Mutating an antibody Fv against D-ribose pyranase

The starting design is an antibody Fv modelled against bacterial D-ribose pyranase, where it sits across a patch of helix, strand and loop. Every structure and every verdict on binding here is computed, not measured.

Target: MKKTTLLNQALSEVVAGMGHGDLLVIGDYGLPCPKGVRRIDLALRPGIPAFLDVVETILAELQVEAAVVARETAERNPAVQEGLTRLLGGVPVTTVSHEELKEISARAVALVRTGECTPYANVILRAGVTF

Starting design: VH: EVQLVQSGAEVKKPGESLKISCKGSGYDIVYKETGWVRQMPGKGLEWMGIILPLFDNIRYSPSFQGQVTISADKSITTAYLQWSSLKASDTAMYYCARVKATETSEYYDLWGQGTLVTVSS VL: DIVMTQTPLSSPVTLGQPASISCRSSQSLVSEKGYNHLSWLQQRPGQPPRLLIYEASKRFSGVPDRFSGSGAGTDFTLKISRVEAEDVGVYYCMQEEEYPWTFGGGTKVEIK

Predicted starting complex, target first:
């Protein structure tokens, strides 16, 4: 009997298909999706699903070796920053400008759009090895 | 003020190794992709590949896969193009260029001055 | 690979007159979002390439307004409304729709 916290089929497919070094972007409702990047749109209504709930769910399924966050998150959305720090634990985090985050996101295999309406609620996750 | 500065011209013999450089100035090359482009004498432009130094994400053109090595040194903000064994057909001008990526497009917004590589007996 | 075909190969132009360069791609350059991923580059004699136009029609910062791009899908045009002496060089189209990125063969613009 399968037990999993990640029920979304499109997201499960992407996570299962990610290889070492692949990038996944998780963002607020307003984060633009770069050219060539698959959007997985989870947004149902304002605030649902919350950004941190989506991050937590994905981290339960994806081995992550590195993350990228915007420095604006700590400045303008400290609650999200604190939650990200907690969820990422010891994962090495690189802090960049929001503009740099958007440029790096162009190389992601997918961008997950959440219902989060607070600003700068975005993270890039780099897949690690499971073994 | 923002520029890409490439290493100087090289004269080599077939079979020798070579590593040429492209250094970002006025911006941090680590967070932006840098591409390499070949121009053979009197010929057009050929896309060789790109690197995102932050994670060493590299993509080669199929025509150049296995022919060259693209790399970067994040500590000195420098990208590299390298041959283990040069051929006379490697004689060309080599450019590096910065990728600008937006929500709607990607393009080369900044080019290095070029490095002339001459391989002759 | 997407093949990019430029015409003409050479465009001798009288100073002050217009020039027009065509680029055709073997596949559509329109993204899923409806944007055309085509750039135009200029290479003056002895110089590196520089960007003129991106996204088929958007002029890059610092590029004179005599340069304009148009077209969609597989057919694109670069126009110079009034050719100046400094416009001599080779012009390339480039697609950024899929890897490997590819260039047209180039069009040489020269003053006759």
């Amino acid at each position: 009997m399968k037990k999993t916290t990640l029920l979304n089929q499109a997201l499960s497919e992407v996570v299962a298909g990610m290889g070492h070094g692949d990038l996944l972007v998780i963002g607020d409702y307003g984060l633009p999706c770069p050219k060539g990047v698959r959007r997985i749109d989870l947004a149902l209504r304002p605030g649902i699903p919350a950004f941190l709930d989506v991050v937590e769910t994905i981290l339960a399924e994806l081995q992550v070796e590195a993350a990228v966050v915007a420095r604006e998150t700590a400045e303008r959305n400290p609650a999200v920053q604190e939650g990200l720090t907690r969820l990422l634990g010891g994962v090495p985090v690189t802090t960049v400008s929001h503009e740099e985050l958007k440029e790096i996101s162009a190389r992601a295999v997918a961008l997950v759009r959440t219902g989060e309406c607070t600003p700068y609620a975005n993270v890039i996750l780099r897949a690690g090895v499971t073994f | 003020e923002v520029q890409l500065v490439q290493s100087g011209a090289e004269v080599k013999k077939p079979g020798e190794s070579l590593k040429i450089s492209c250094k970002g100035s006025g911006y941090d090359i680590v967070y932006k992709e840098t591409g390499w482009v070949r121009q053979m004498p009197g010929k057009g432009l050929e896309w060789m590949g790109i690197i995102l130094p932050l994670f060493d994400n590299i993509r080669y053109s199929p025509s150049f896969q296995g022919q060259v090595t693209i790399s970067a040194d994040k500590s000195i903000t420098t990208a590299y193009l390298q041959w283990s064994s040069l051929k006379a057909s490697d004689t060309a001008m080599y450019y590096c260029a910065r990728v600008k990526a937006t929500e709607t497009s990607e393009y080369y917004d900044l080019w290095g001055q070029g490095t002339l590589v001459t391989v002759s007996s | 690979d997407i093949v990019m075909t430029q015409t003409p190969l050479s465009s001798p132009v009288t100073l002050g007159q217009p020039a027009s360069i065509s680029c055709r791609s073997s596949q559509s350059l329109v993204s899923e979002k409806g944007y055309n991923h085509l750039s135009w580059l200029q290479q003056r004699p002895g110089q590196p390439p520089r960007l003129l136009i991106y996204e088929a029609s958007k002029r890059f910062s610092g590029v004179p307004d005599r340069f304009s791009g148009s077209g969609a899908g597989t057919d694109f045009t670069l126009k110079i409304s009034r050719v100046e002496a400094e416009d001599v060089g080779v012009y390339y189209c480039m697609q950024e729709e899929e890897y490997p990125w590819t260039f047209g063969g180039g069009t040489k613009v020269e003053i006759k």

Binder residues carry H: for the heavy chain or L: for the light chain, and unprefixed residues belong to the target. Numbering is sequential along each chain.

H:Y31 rests against T94, V96, E100 and I104, while H:F55 lies on the strand residues L23, A66, V68 and R126. H:K32 and H:K100 form salt bridges with the target's helical E103, and H:E33 and H:E106 do the same with R107. CDR-H3 and the light chain meet the target loop running from P32 to K35. Each design is compared with the incumbent, the best design so far.

1. Q: Does the Fv bind the target better with H:L54T? A: No, it is predicted to bind far worse. The CDR-H2 leucine only grazes V68, T94 and I104, yet with threonine the Fv has no reliable pose. A smaller, more polar side chain probably suits this largely hydrophobic patch poorly. The start remains the incumbent.

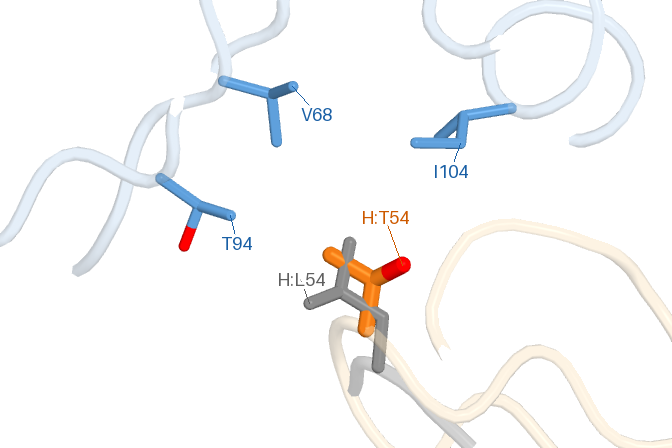
H:L54T, with the old side chain in gray, the new one in orange, and target residues V68, T94 and I104 in blue. Throughout, dashed lines are the polar contacts of just the one model drawn; the text counts only contacts that most of the models share.

2. Q: Should L:H37Q go into the affinity-maturation round? A: Yes; it seems to boost predicted binding. Histidine and glutamine both lean on K35 from CDR-L1, and an unfavorable approach between the positive charges of L:K33 and R39 disappears. That relief may help, as may a flexible amide beside the target lysine. This design becomes the incumbent.

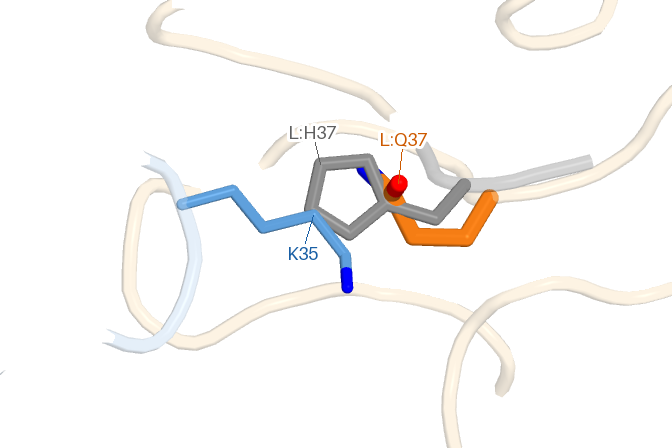
L:H37Q beside target K35.

3. Q: Does H:D28N compromise binding relative to the incumbent? A: No, the predictions roughly match. The aspartate in CDR-H1 has no consistent target contact, and asparagine merely brushes E100. Charge seems to matter little at this edge of the interface, and H:D28 stays.

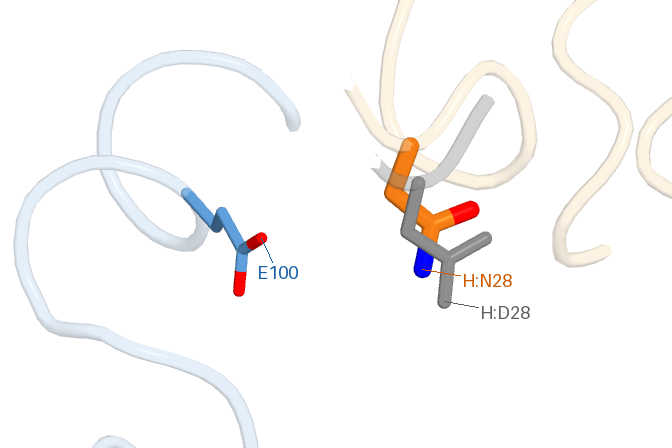
H:D28N with target E100.

4. Q: Does H:L54I make the Fv a weaker binder? A: No, predicted binding is essentially unchanged. In the incumbent, leucine rests on I104, whereas isoleucine settles against T94. Set beside the threonine result, this suggests that hydrophobic bulk matters more than exact shape. Leucine is retained.

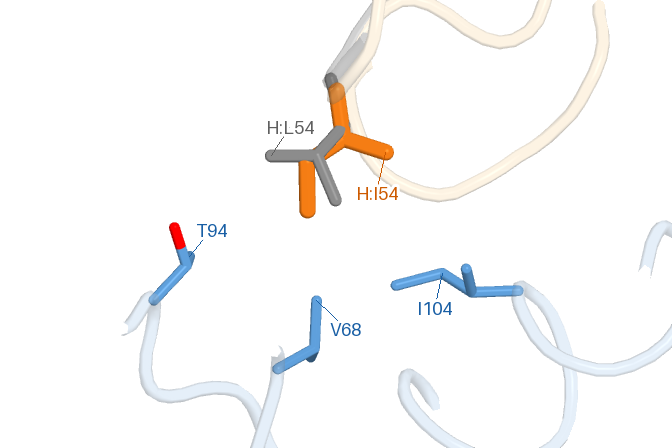
H:L54I with target V68, T94 and I104.

5. Q: How does H:E103I alter the way the Fv recognises the target? A: Predicted recognition worsens sharply. This CDR-H3 glutamate lies against P32 and makes a backbone-to-backbone hydrogen bond with K35. With isoleucine, the Fv cannot be placed with confidence. A hydrophobic side chain may disturb the loop arrangement behind that bond, and the mutation is dropped.

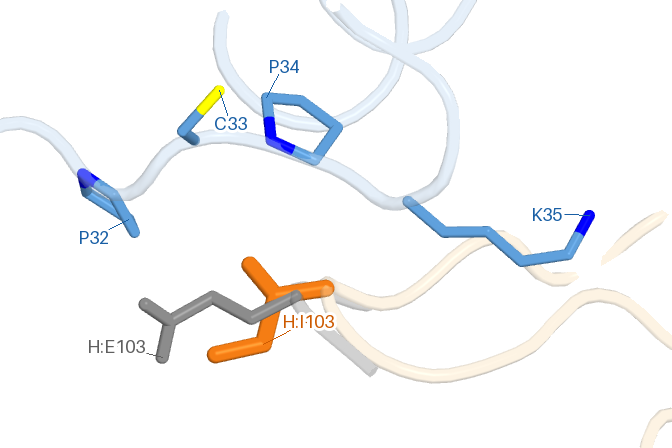
H:E103I beside target P32, C33, P34 and K35.

6. Q: Is H:T104E deleterious to binding? A: No, it is computed to be neutral. Threonine and glutamate alike only skim K35 from CDR-H3. The added negative charge forms no salt bridge with that lysine, which may be why it brings no benefit. The incumbent stands.

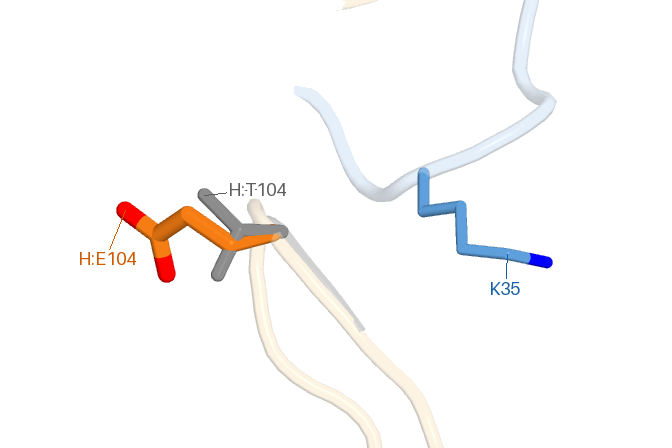
H:T104E with target K35.

7. Q: Does the Fv bind better with H:E33D? A: No, it is expected to bind about the same. Aspartate is a carbon shorter than glutamate, but it keeps both the packing and the salt bridge between CDR-H1 and R107. The mutation is not carried forward.

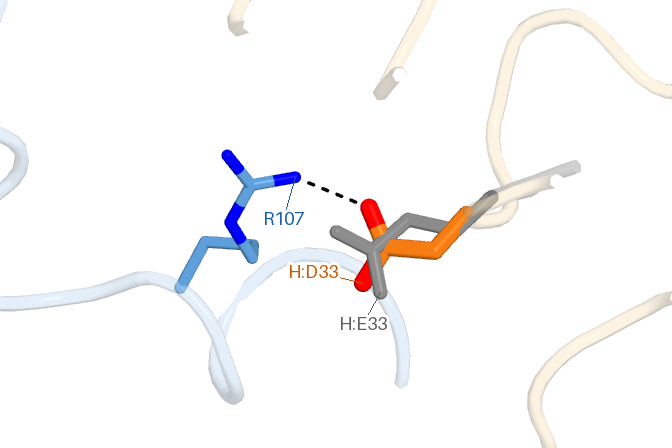
H:E33D beside target R107.

8. Q: Does H:E103F belong in the affinity-maturation round? A: No; it seems to undermine predicted binding severely. Where glutamate meets P32 and the K35 backbone, phenylalanine leaves no dependable pose to inspect. An aromatic ring fares as badly as isoleucine, suggesting a need for glutamate's charge or flexibility. H:E103 stays.

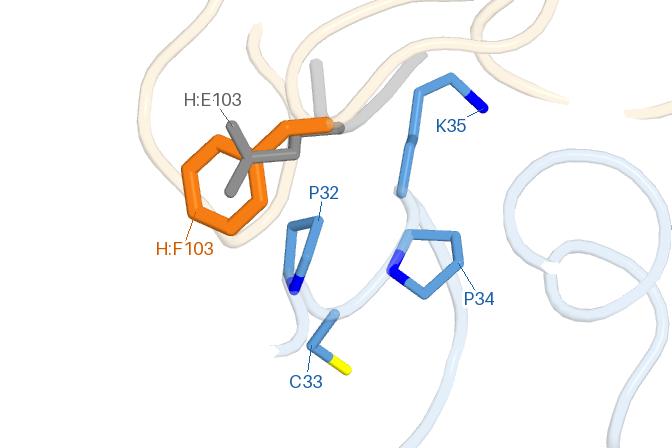
H:E103F with target P32, C33, P34 and K35.

9. Q: Does H:L54S compromise binding relative to the incumbent? A: Yes, predicted binding suffers greatly. Leucine's contact with I104 gives way to a complex with no trustworthy arrangement. Serine, like threonine, is small and polar, which strengthens the inference that this position needs a sizeable hydrophobic group. Leucine remains.

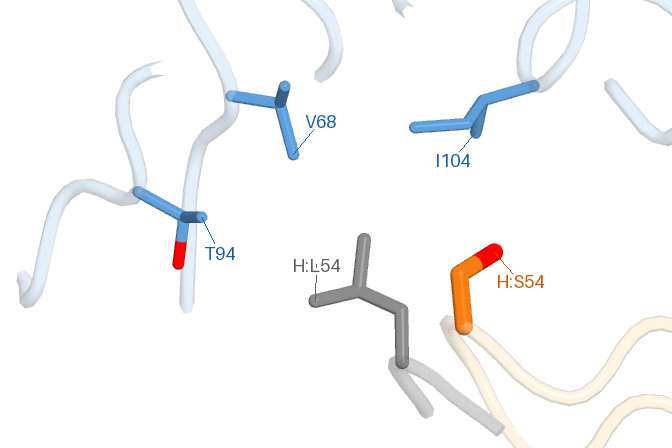
H:L54S with target V68, T94 and I104.

10. Q: Does H:E33T make the Fv a weaker binder? A: No, it is predicted to make a far stronger one. Threonine still sits against R107 but trades the salt bridge for a hydrogen bond. Elsewhere, H:L52 gains packing against I104, and H:E106 loses its bridge to K35. Since shortening the acid to aspartate does little, a compact, uncharged residue may be what lets the surfaces fit better. This is the new incumbent.

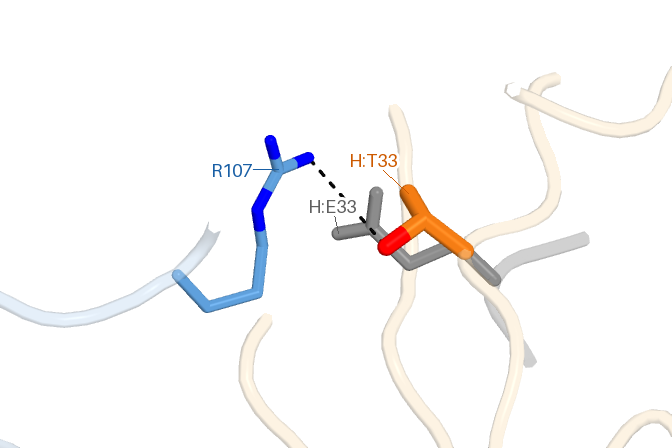
H:E33T beside target R107.

11. Q: How does H:E106D change recognition of the target? A: Modelled recognition worsens. The CDR-H3 glutamate forms a salt bridge with R107. Aspartate bridges both R107 and K35 and presses against the lysine, while H:A101 gains a backbone hydrogen bond to target E103. These added contacts do not explain the decline. Glutamate is kept.

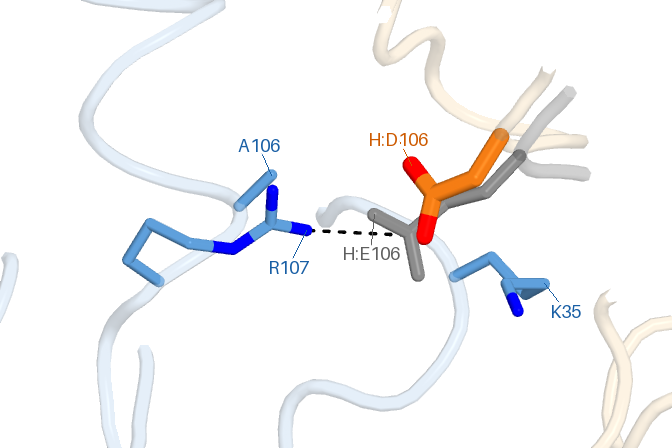
H:E106D with target K35, A106 and R107.

12. Q: Is H:Y31F deleterious to binding? A: No, the prediction is neutral. Both rings cover V96, E100 and I104 from CDR-H1, so the ring probably does the work and the hydroxyl adds little. The incumbent keeps its tyrosine.

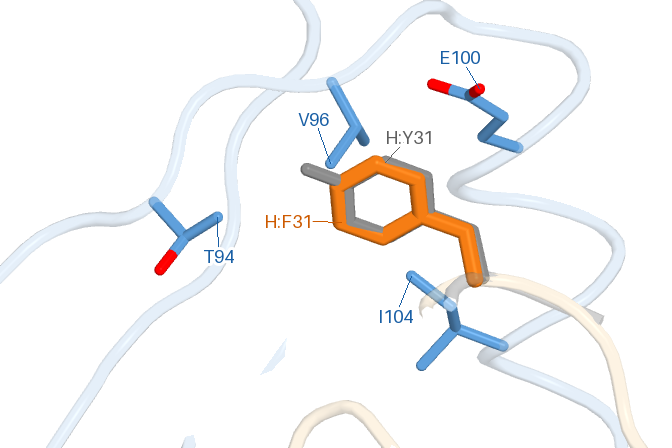
H:Y31F with target T94, V96, E100 and I104.

13. Q: Does the Fv bind better with H:K32R? A: Yes, predicted binding improves. Arginine preserves lysine's packing and salt bridge with target E103. Meanwhile, neighboring H:Y31 reaches T94, and H:A101 adds a backbone hydrogen bond to target E103. The broader guanidinium group may hold that glutamate in a more favorable position. This design takes over as the incumbent.

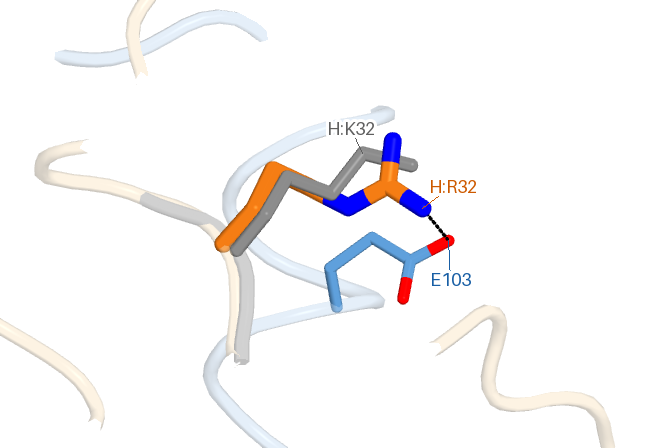
H:K32R beside target E103.

14. Q: Should H:S105G go into the affinity-maturation round? A: It is optional; predicted binding seems unaffected. Serine and glycine each make only glancing contact with K35 from CDR-H3. L:S31 comes to rest on K35 while H:Y31 loses its packing against T94, changes that may offset each other. Serine stays.

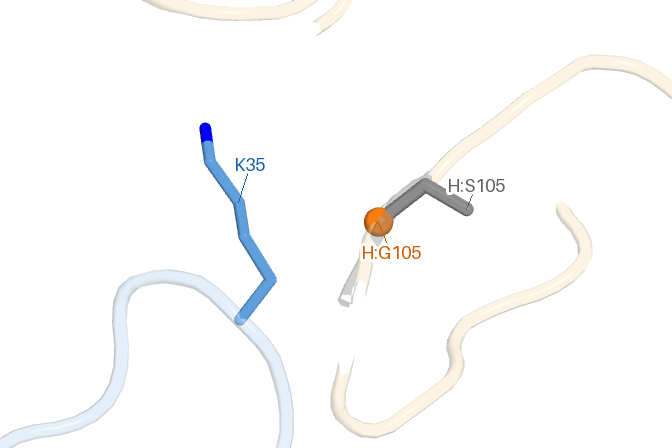
H:S105G with target K35.

15. Q: Does H:I50Y compromise binding relative to the incumbent? A: No, it is predicted to match it. The CDR-H2 isoleucine hardly reaches R107, whereas the larger tyrosine lies against it. H:Y31 again loses its packing against T94, perhaps cancelling any gain. The mutation is left out.

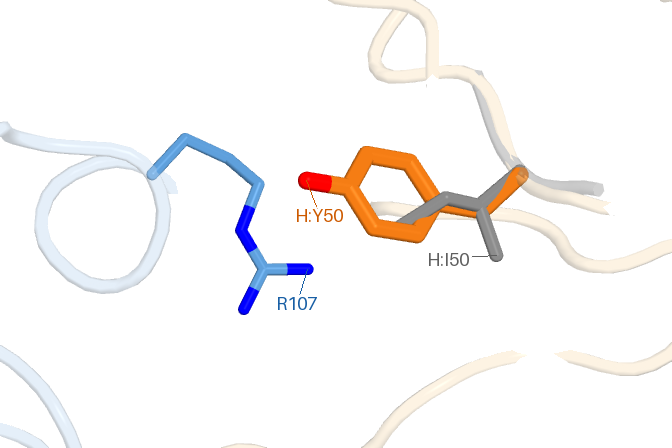
H:I50Y beside target R107.

The best design overall is design 13, which combines L:H37Q, H:E33T and H:K32R. It is predicted to bind far better than the start, and its interface is modelled with confidence.

Final design: VH: EVQLVQSGAEVKKPGESLKISCKGSGYDIVYRTTGWVRQMPGKGLEWMGIILPLFDNIRYSPSFQGQVTISADKSITTAYLQWSSLKASDTAMYYCARVKATETSEYYDLWGQGTLVTVSS VL: DIVMTQTPLSSPVTLGQPASISCRSSQSLVSEKGYNQLSWLQQRPGQPPRLLIYEASKRFSGVPDRFSGSGAGTDFTLKISRVEAEDVGVYYCMQEEEYPWTFGGGTKVEIK

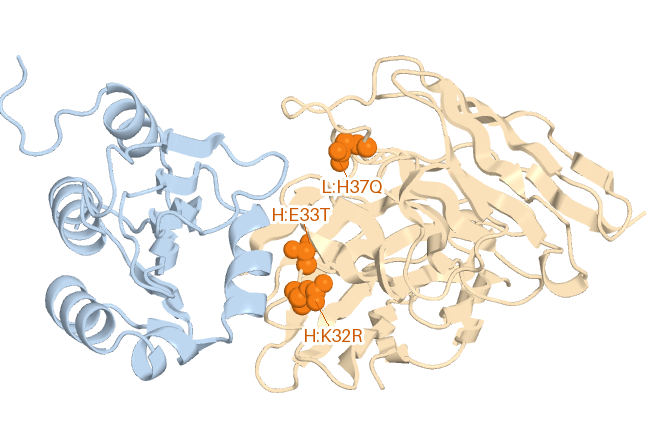
The whole final complex, with the target in pale blue, the binder in pale orange, and the side chains changed by L:H37Q, H:E33T and H:K32R as orange spheres.

What does this target want from a binder? Over its strands and I104, the predictions favor hydrophobic cover, supplied by H:Y31, H:L52, H:L54 and H:F55. Tyrosine or phenylalanine serves at H:31, and leucine or isoleucine at H:54.

At the helix, they favor arginine over lysine at H:32, joining H:K100 around target E103. R107 is best met by a small, neutral threonine at H:33 and a glutamate at H:106. At the target loop, they favor glutamate at H:103 and glutamine at L:37, amid backbone hydrogen bonds to K35 and a salt bridge to it from L:E97.

The predictions argue against small polar residues at H:54, bulky hydrophobic ones at H:103, an acid at H:33 and the shorter aspartate at H:106. The mutations tried at H:28, H:50, H:104 and H:105 make little difference, and extra contacts alone do not guarantee better predicted binding.